User: How can a nanobody grip a site that mixes exposed hydrophobic side chains with charged ones across strands, loops and a helix? The target is a DUF5666 domain-containing protein from Pseudomonadota.

Target: MKRLSLAVIAAGVLTLPAWGHHSHGNYTMTEYVNLEGTVTELHWINPHIWIYLEVTDESGESAIWALEAAGASGLARQGITQDMVQAGDKISVRCHHLRDRSNGCLLGFLTPEGGEEREWD

Starting nanobody: QVQLVESGGGLVQAGGSLRLSCAASGSISSITVMGWYRQAPGKERELVAAIKLRIGITYYADSVKGRFTISRDNAKNTVYLQMNSLKPEDTAVYYCAAWDGRRSILYWGQGTQVTVSS

The two are predicted to dock like this:
Amino acid sequence: MKRLSLAVIAAGVLTLPAWGHHSHGNYTMTEYVNLEGTVTELHWINPHIWIYLEVTDESGESAIWALEAAGASGLARQGITQDMVQAGDKISVRCHHLRDRSNGCLLGFLTPEGGEEREWD
Amino acid sequence: QVQLVESGGGLVQAGGSLRLSCAASGSISSITVMGWYRQAPGKERELVAAIKLRIGITYYADSVKGRFTISRDNAKNTVYLQMNSLKPEDTAVYYCAAWDGRRSILYWGQGTQVTVSS
């Protein structure tokens, strides 16, 4: 008699940190930091859109930054549409860093590679 | 040029309330944040509350959380600071501030005195 062995495959689910996703926004309201990186994920939603940006430092180490911005409806009224920034795009931003210095920022201005700077908050 | 005009300061007993107003005028199209700083005698000026004008995200200093509320009226280019449960430690000159996000320049009002007596 052959014994059937059930192999349980444990699928590891890699989840992104959620801390920047649900931030209450304790930002440095009267200063900017500058970030440059590649968009990894974008959530075009209300009341605030979220852009996740891979930023590589001078040592070659990368981190994901969570960028909070205006809502989809507010940006659309300004003529900013969801096709203007997509996953894989390289962008530069001026944004208000979280006061605890974690990898979260309140977006002020965004410049697509080869494009013009526009206000996203 | 940006002008900021504060009003609503004064003398109030501890536990009382005041509402400050700041009206902005002039070349204000690139003002992205408005807020309130305060400076007590012998102390450095400190940020008390701020609001990102378009999206309404706020900041509060820990010493005022739950007591102070910042709000805005975009049609009037005005921000308000509702100050409740006032303490003698809140005694200071309160300055409206406006931040031009495009130029990274901070503009200041003339200040309004708030005095909280015990």

Expert: It must cover nonpolar surface while finding partners for the polar groups it buries. All structures and effects here are computed predictions, with no binding measured.

User: Binder R102, in CDR3, touches target F109, forms a salt bridge with E117 and hydrogen-bonds through its backbone to R94. Is R102S predicted to bind more strongly?

Expert: No, it is predicted to bind far more weakly. No reliable pose emerges, perhaps because serine lacks arginine's reach and charge.

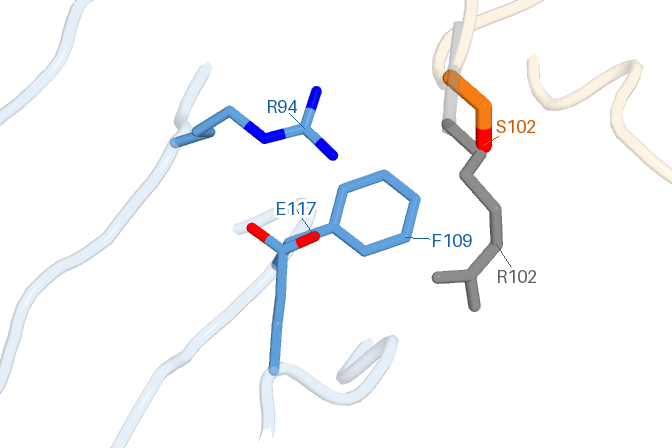
R102S, with the old side chain gray, the new one orange, and target R94, F109 and E117 blue. Only one of the repeated predictions is pictured each time, with dashes for its possible hydrogen bonds; the text counts only contacts that most of the models share.

User: Binder G101 also hydrogen-bonds through its backbone to target R94. My colleague expects G101R to bind more poorly. Do you agree?

Expert: Yes, predicted binding is far poorer. The placement becomes uncertain, and the loop may need glycine's small size or flexibility.

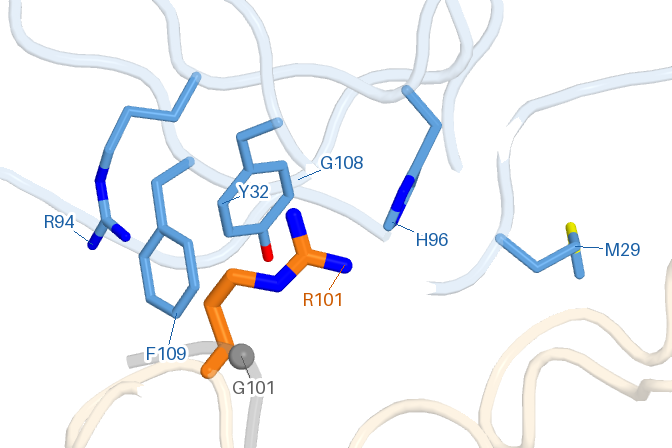
G101R laid onto the earlier pose, near target Y32, R94 and F109.

User: Binder S104 grazes target Y32 and R94. True or false: S104N would favor binding.

Expert: False; it is predicted to disfavor binding. Asparagine brushes target T30 instead. Binder R102 loses its backbone bond to target R94 and brings its positive charge near that arginine, which may explain the decline.

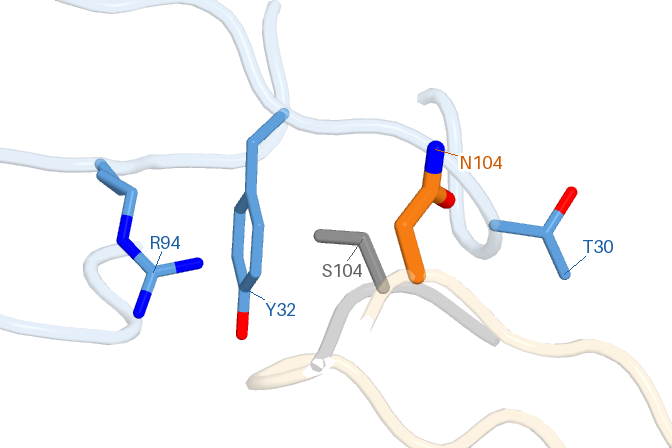
S104N with target T30, Y32 and R94.

User: Binder W99, in CDR3, rests against target T30, E31, Y32 and H96. Does W99I improve predicted binding?

Expert: No, it weakens it greatly. No convincing complex forms, possibly because isoleucine's shape fits this patch poorly.

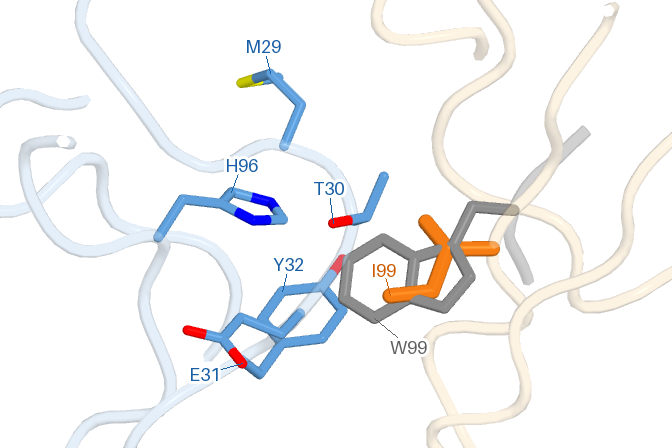
W99I with target T30, E31, Y32 and H96.

User: Binder K52, in CDR2, hydrogen-bonds to target H96, touches target L106 and forms a salt bridge with D121. Is K52S worse, as my colleague suspects?

Expert: Yes, far worse in the prediction, with no dependable pose. Serine presumably cannot replace the charge pairing.

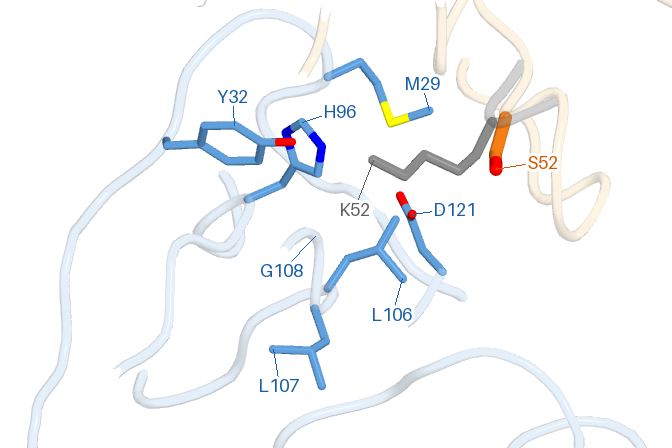
K52S laid onto the earlier pose, near target H96, L106 and D121.

User: True or false: K52L, replacing that same partner of target D121, would favor binding.

Expert: False; modelled binding falls sharply. The docking is unresolved, suggesting that a larger nonpolar side chain cannot stand in for lysine either.

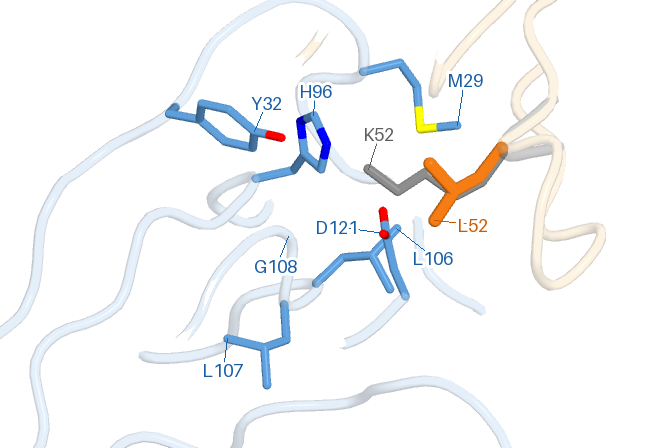
K52L laid onto the earlier pose, near target H96, L106 and D121.

User: Back at binder W99, against target T30 through Y32 and H96, is W99F predicted to bind more strongly?

Expert: No, it is expected to bind much more weakly, and its position is uncertain. An aromatic ring alone seems insufficient.

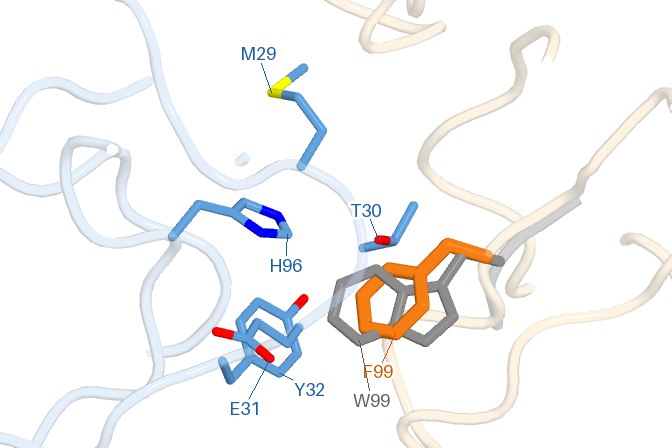
W99F with target T30, E31, Y32 and H96.

User: My colleague thinks G101H, at the glycine bonded to target R94, weakens binding. What is your opinion?

Expert: The prediction agrees, by a wide margin. As with arginine, no clear pose results, again suggesting limited room or a backbone shape that needs glycine.

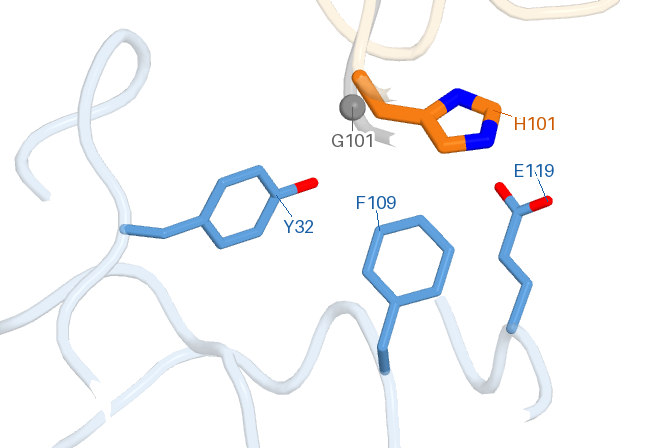
G101H with target Y32, F109 and E119.

User: True or false: K52F, replacing the lysine that meets target H96 and D121, would favor binding.

Expert: False; predicted binding is far weaker, without a settled pose. Small, aliphatic and aromatic replacements all fare badly, pointing to lysine's charged tip.

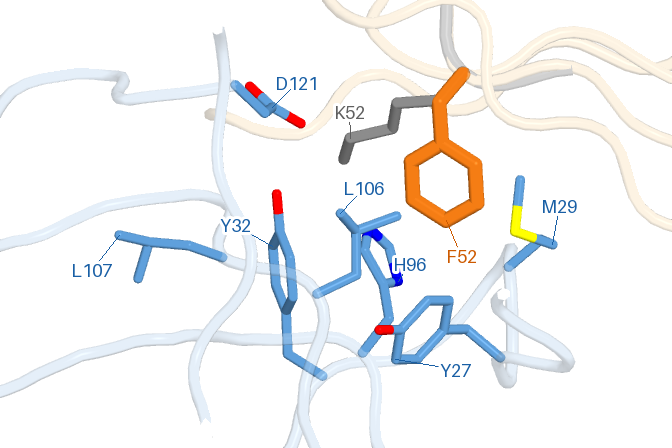
K52F laid onto the earlier pose, near target M29, H96 and D121.

User: Binder R54, in CDR2, hydrogen-bonds to target Q78, forms a salt bridge with E119 and touches D121. Is R54P predicted to bind more tightly?

Expert: No, computed binding is far weaker, and no trustworthy arrangement emerges. Proline removes the charge and may distort the loop; this candidate cannot separate those effects.

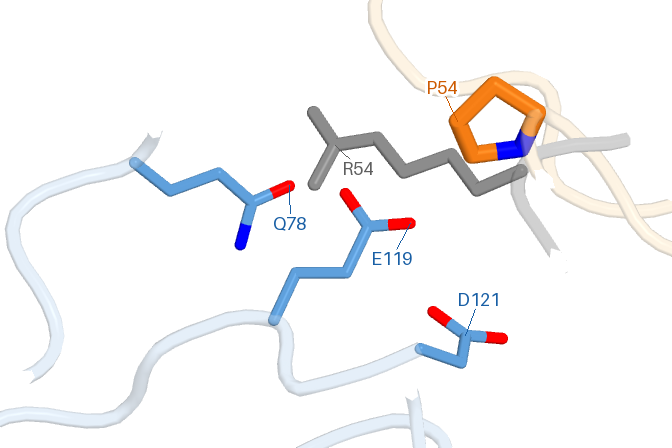
R54P laid onto the earlier pose, near target Q78, E119 and D121.

User: Neighboring binder I55 contacts target A70 and D121. Does I55F bind more poorly, as my colleague believes?

Expert: No, it is predicted to bind more strongly and becomes the current lead. Phenylalanine keeps both contacts and adds target G74, L75, Q78 and W120, probably filling space beside the helix.

The pose also shifts. Binder T32 meets target F109, and binder Y37 trades its hydrogen bond to target T30 for packing. Binder K52 leaves target H96 and L106 and hydrogen-bonds to the backbone of target L107.

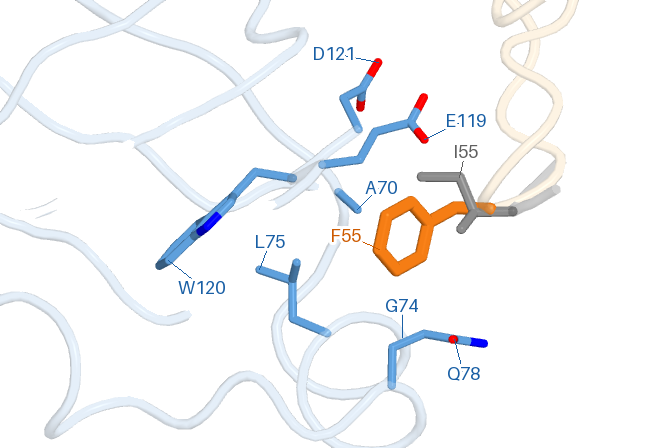
I55F, with the old binder laid onto the new pose, near target A70, L75, Q78 and W120.

User: True or false: F55D, replacing the ring against target L75 and W120, would favor binding over the current lead.

Expert: False; predicted binding drops steeply, leaving no credible pose. Aspartate likely loses the nonpolar packing and may repel target D121.

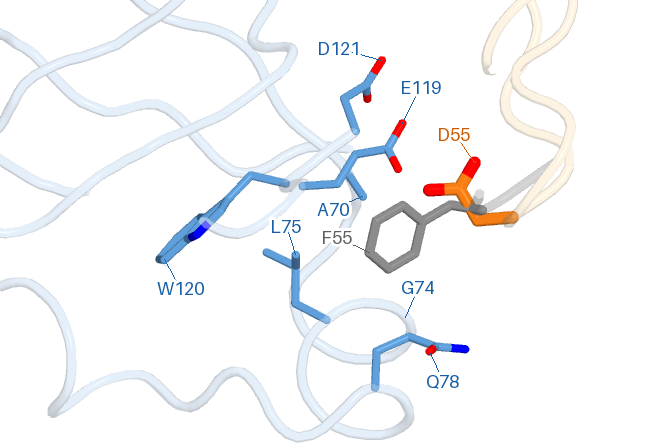
F55D laid onto the earlier pose, near target L75, W120 and D121.

User: Binder W99 still covers target T30, E31, Y32 and H96. Is W99G predicted to strengthen binding?

Expert: No, modelled binding is far weaker. The binder has no reliable placement, plausibly because glycine leaves this patch uncovered.

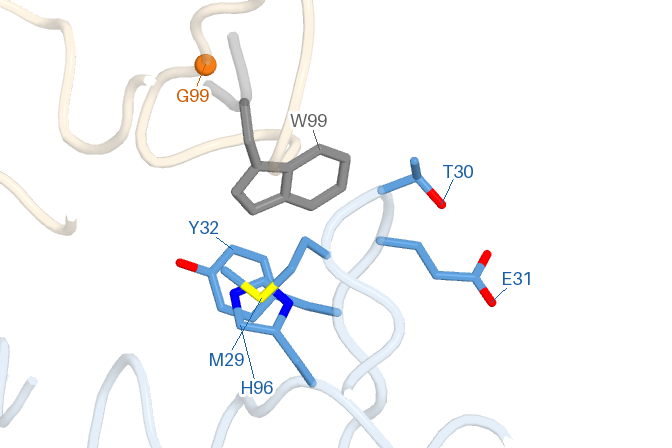
W99G with target T30, E31, Y32 and H96.

User: My colleague expects poorer binding from W99L, at that same patch. Is that so?

Expert: No, predicted binding improves, and W99L joins I55F in the current lead. Leucine keeps target T30, E31 and Y32 but not H96, while binder T32 gains a hydrogen bond to target Y32. Shape may matter more than size, although isoleucine and phenylalanine were tried before the pose shifted.

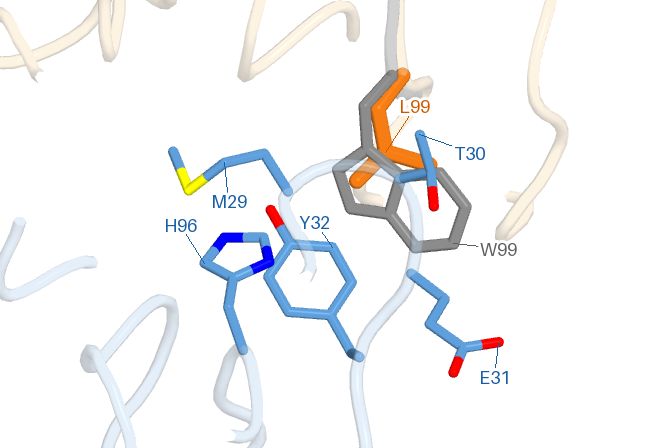
W99L with target T30, E31, Y32 and H96.

User: Binder R103, in CDR3, has no persistent target contact. True or false: R103Y would favor binding.

Expert: False; it is predicted to disfavor binding heavily, with no well-defined complex. The contacts do not explain this.

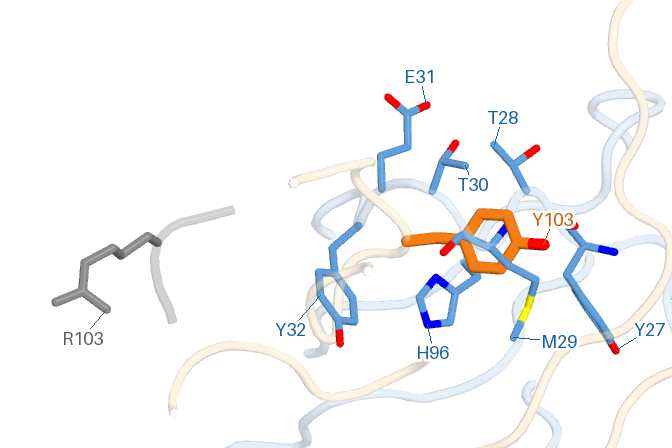
R103Y laid onto the earlier pose, near target T30, E31 and Y32.

User: Binder L106, in CDR3, lies against target T30. Is L106N predicted to bind more strongly?

Expert: Yes, computed binding is stronger, so the current lead takes this substitution too. Asparagine touches the same threonine. A polar side chain may suit that neighbor, but no new contact accounts for the gain.

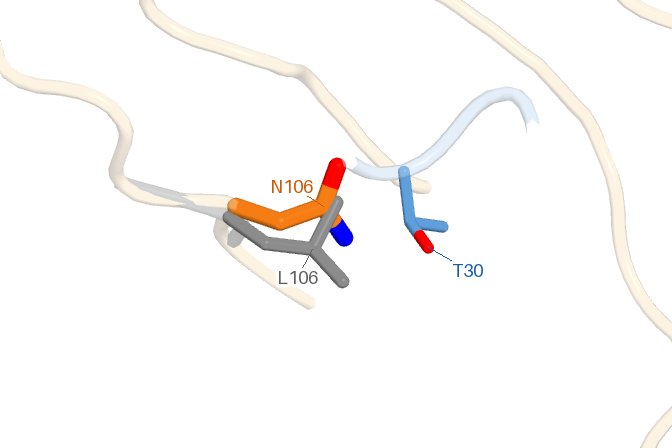
Binder L106N with target T30.

User: Binder L99 touches target T30, E31 and Y32. Would you share my colleague's view that L99I binds more poorly?

Expert: Yes, it is predicted to bind far more poorly. Isoleucine retains only target T30, and binder V33 loses target M29. Binder R102 gains contact with target F109 and binder N106 hydrogen-bonds to the target T30 backbone, apparently without compensating. Branching next to the backbone may explain why isoleucine fares badly both times.

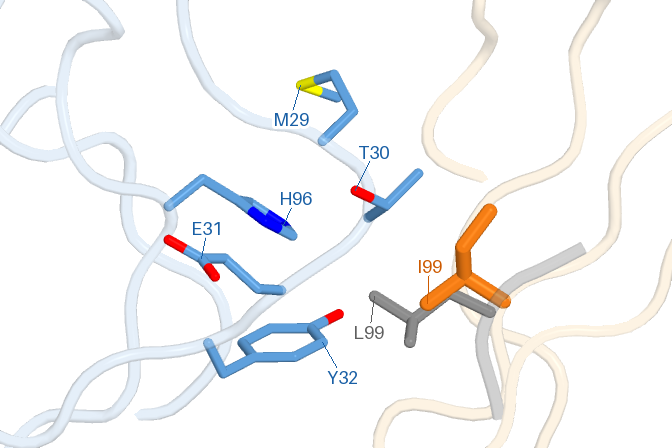
L99I with target M29, T30, E31 and Y32.

User: Which candidate is best overall?

Expert: I55F/W99L/L106N, which has a confidently modelled interface and is predicted to bind far better than the starting nanobody.

Final sequence: QVQLVESGGGLVQAGGSLRLSCAASGSISSITVMGWYRQAPGKERELVAAIKLRFGITYYADSVKGRFTISRDNAKNTVYLQMNSLKPEDTAVYYCAALDGRRSINYWGQGTQVTVSS

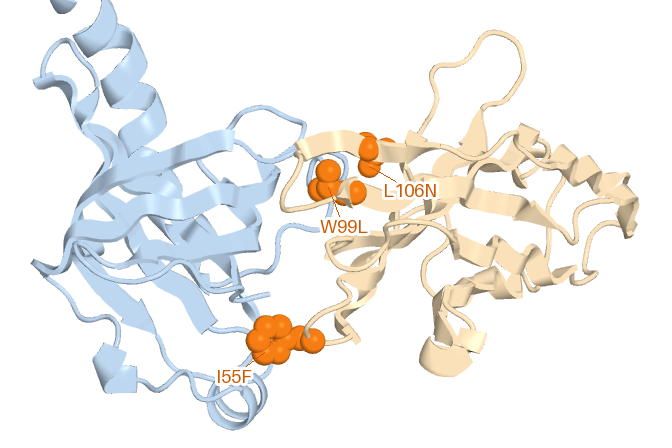
The final complex, with the target pale blue, the binder pale orange and the I55F/W99L/L106N side chains as orange spheres.

User: What does this target want from a binder?

Expert: In CDR2, the predictions favor positive side chains at binder 52 and 54, near target D121 and E119, and phenylalanine at 55 against the target helix and W120. In CDR3, they favor leucine at 99 across target T30 through Y32, glycine at 101 bonding to target R94, and asparagine over leucine at 106. Around these, binder V33, A50 and Y59 cover target M29, though no substitution tests them.

The predictions also favor keeping binder R102, R103 and S104, even without steady contacts in the final complex. They argue against uncharged replacements at binder 52, proline at 54, aspartate at 55, bulk at 101, and isoleucine, phenylalanine or glycine at 99.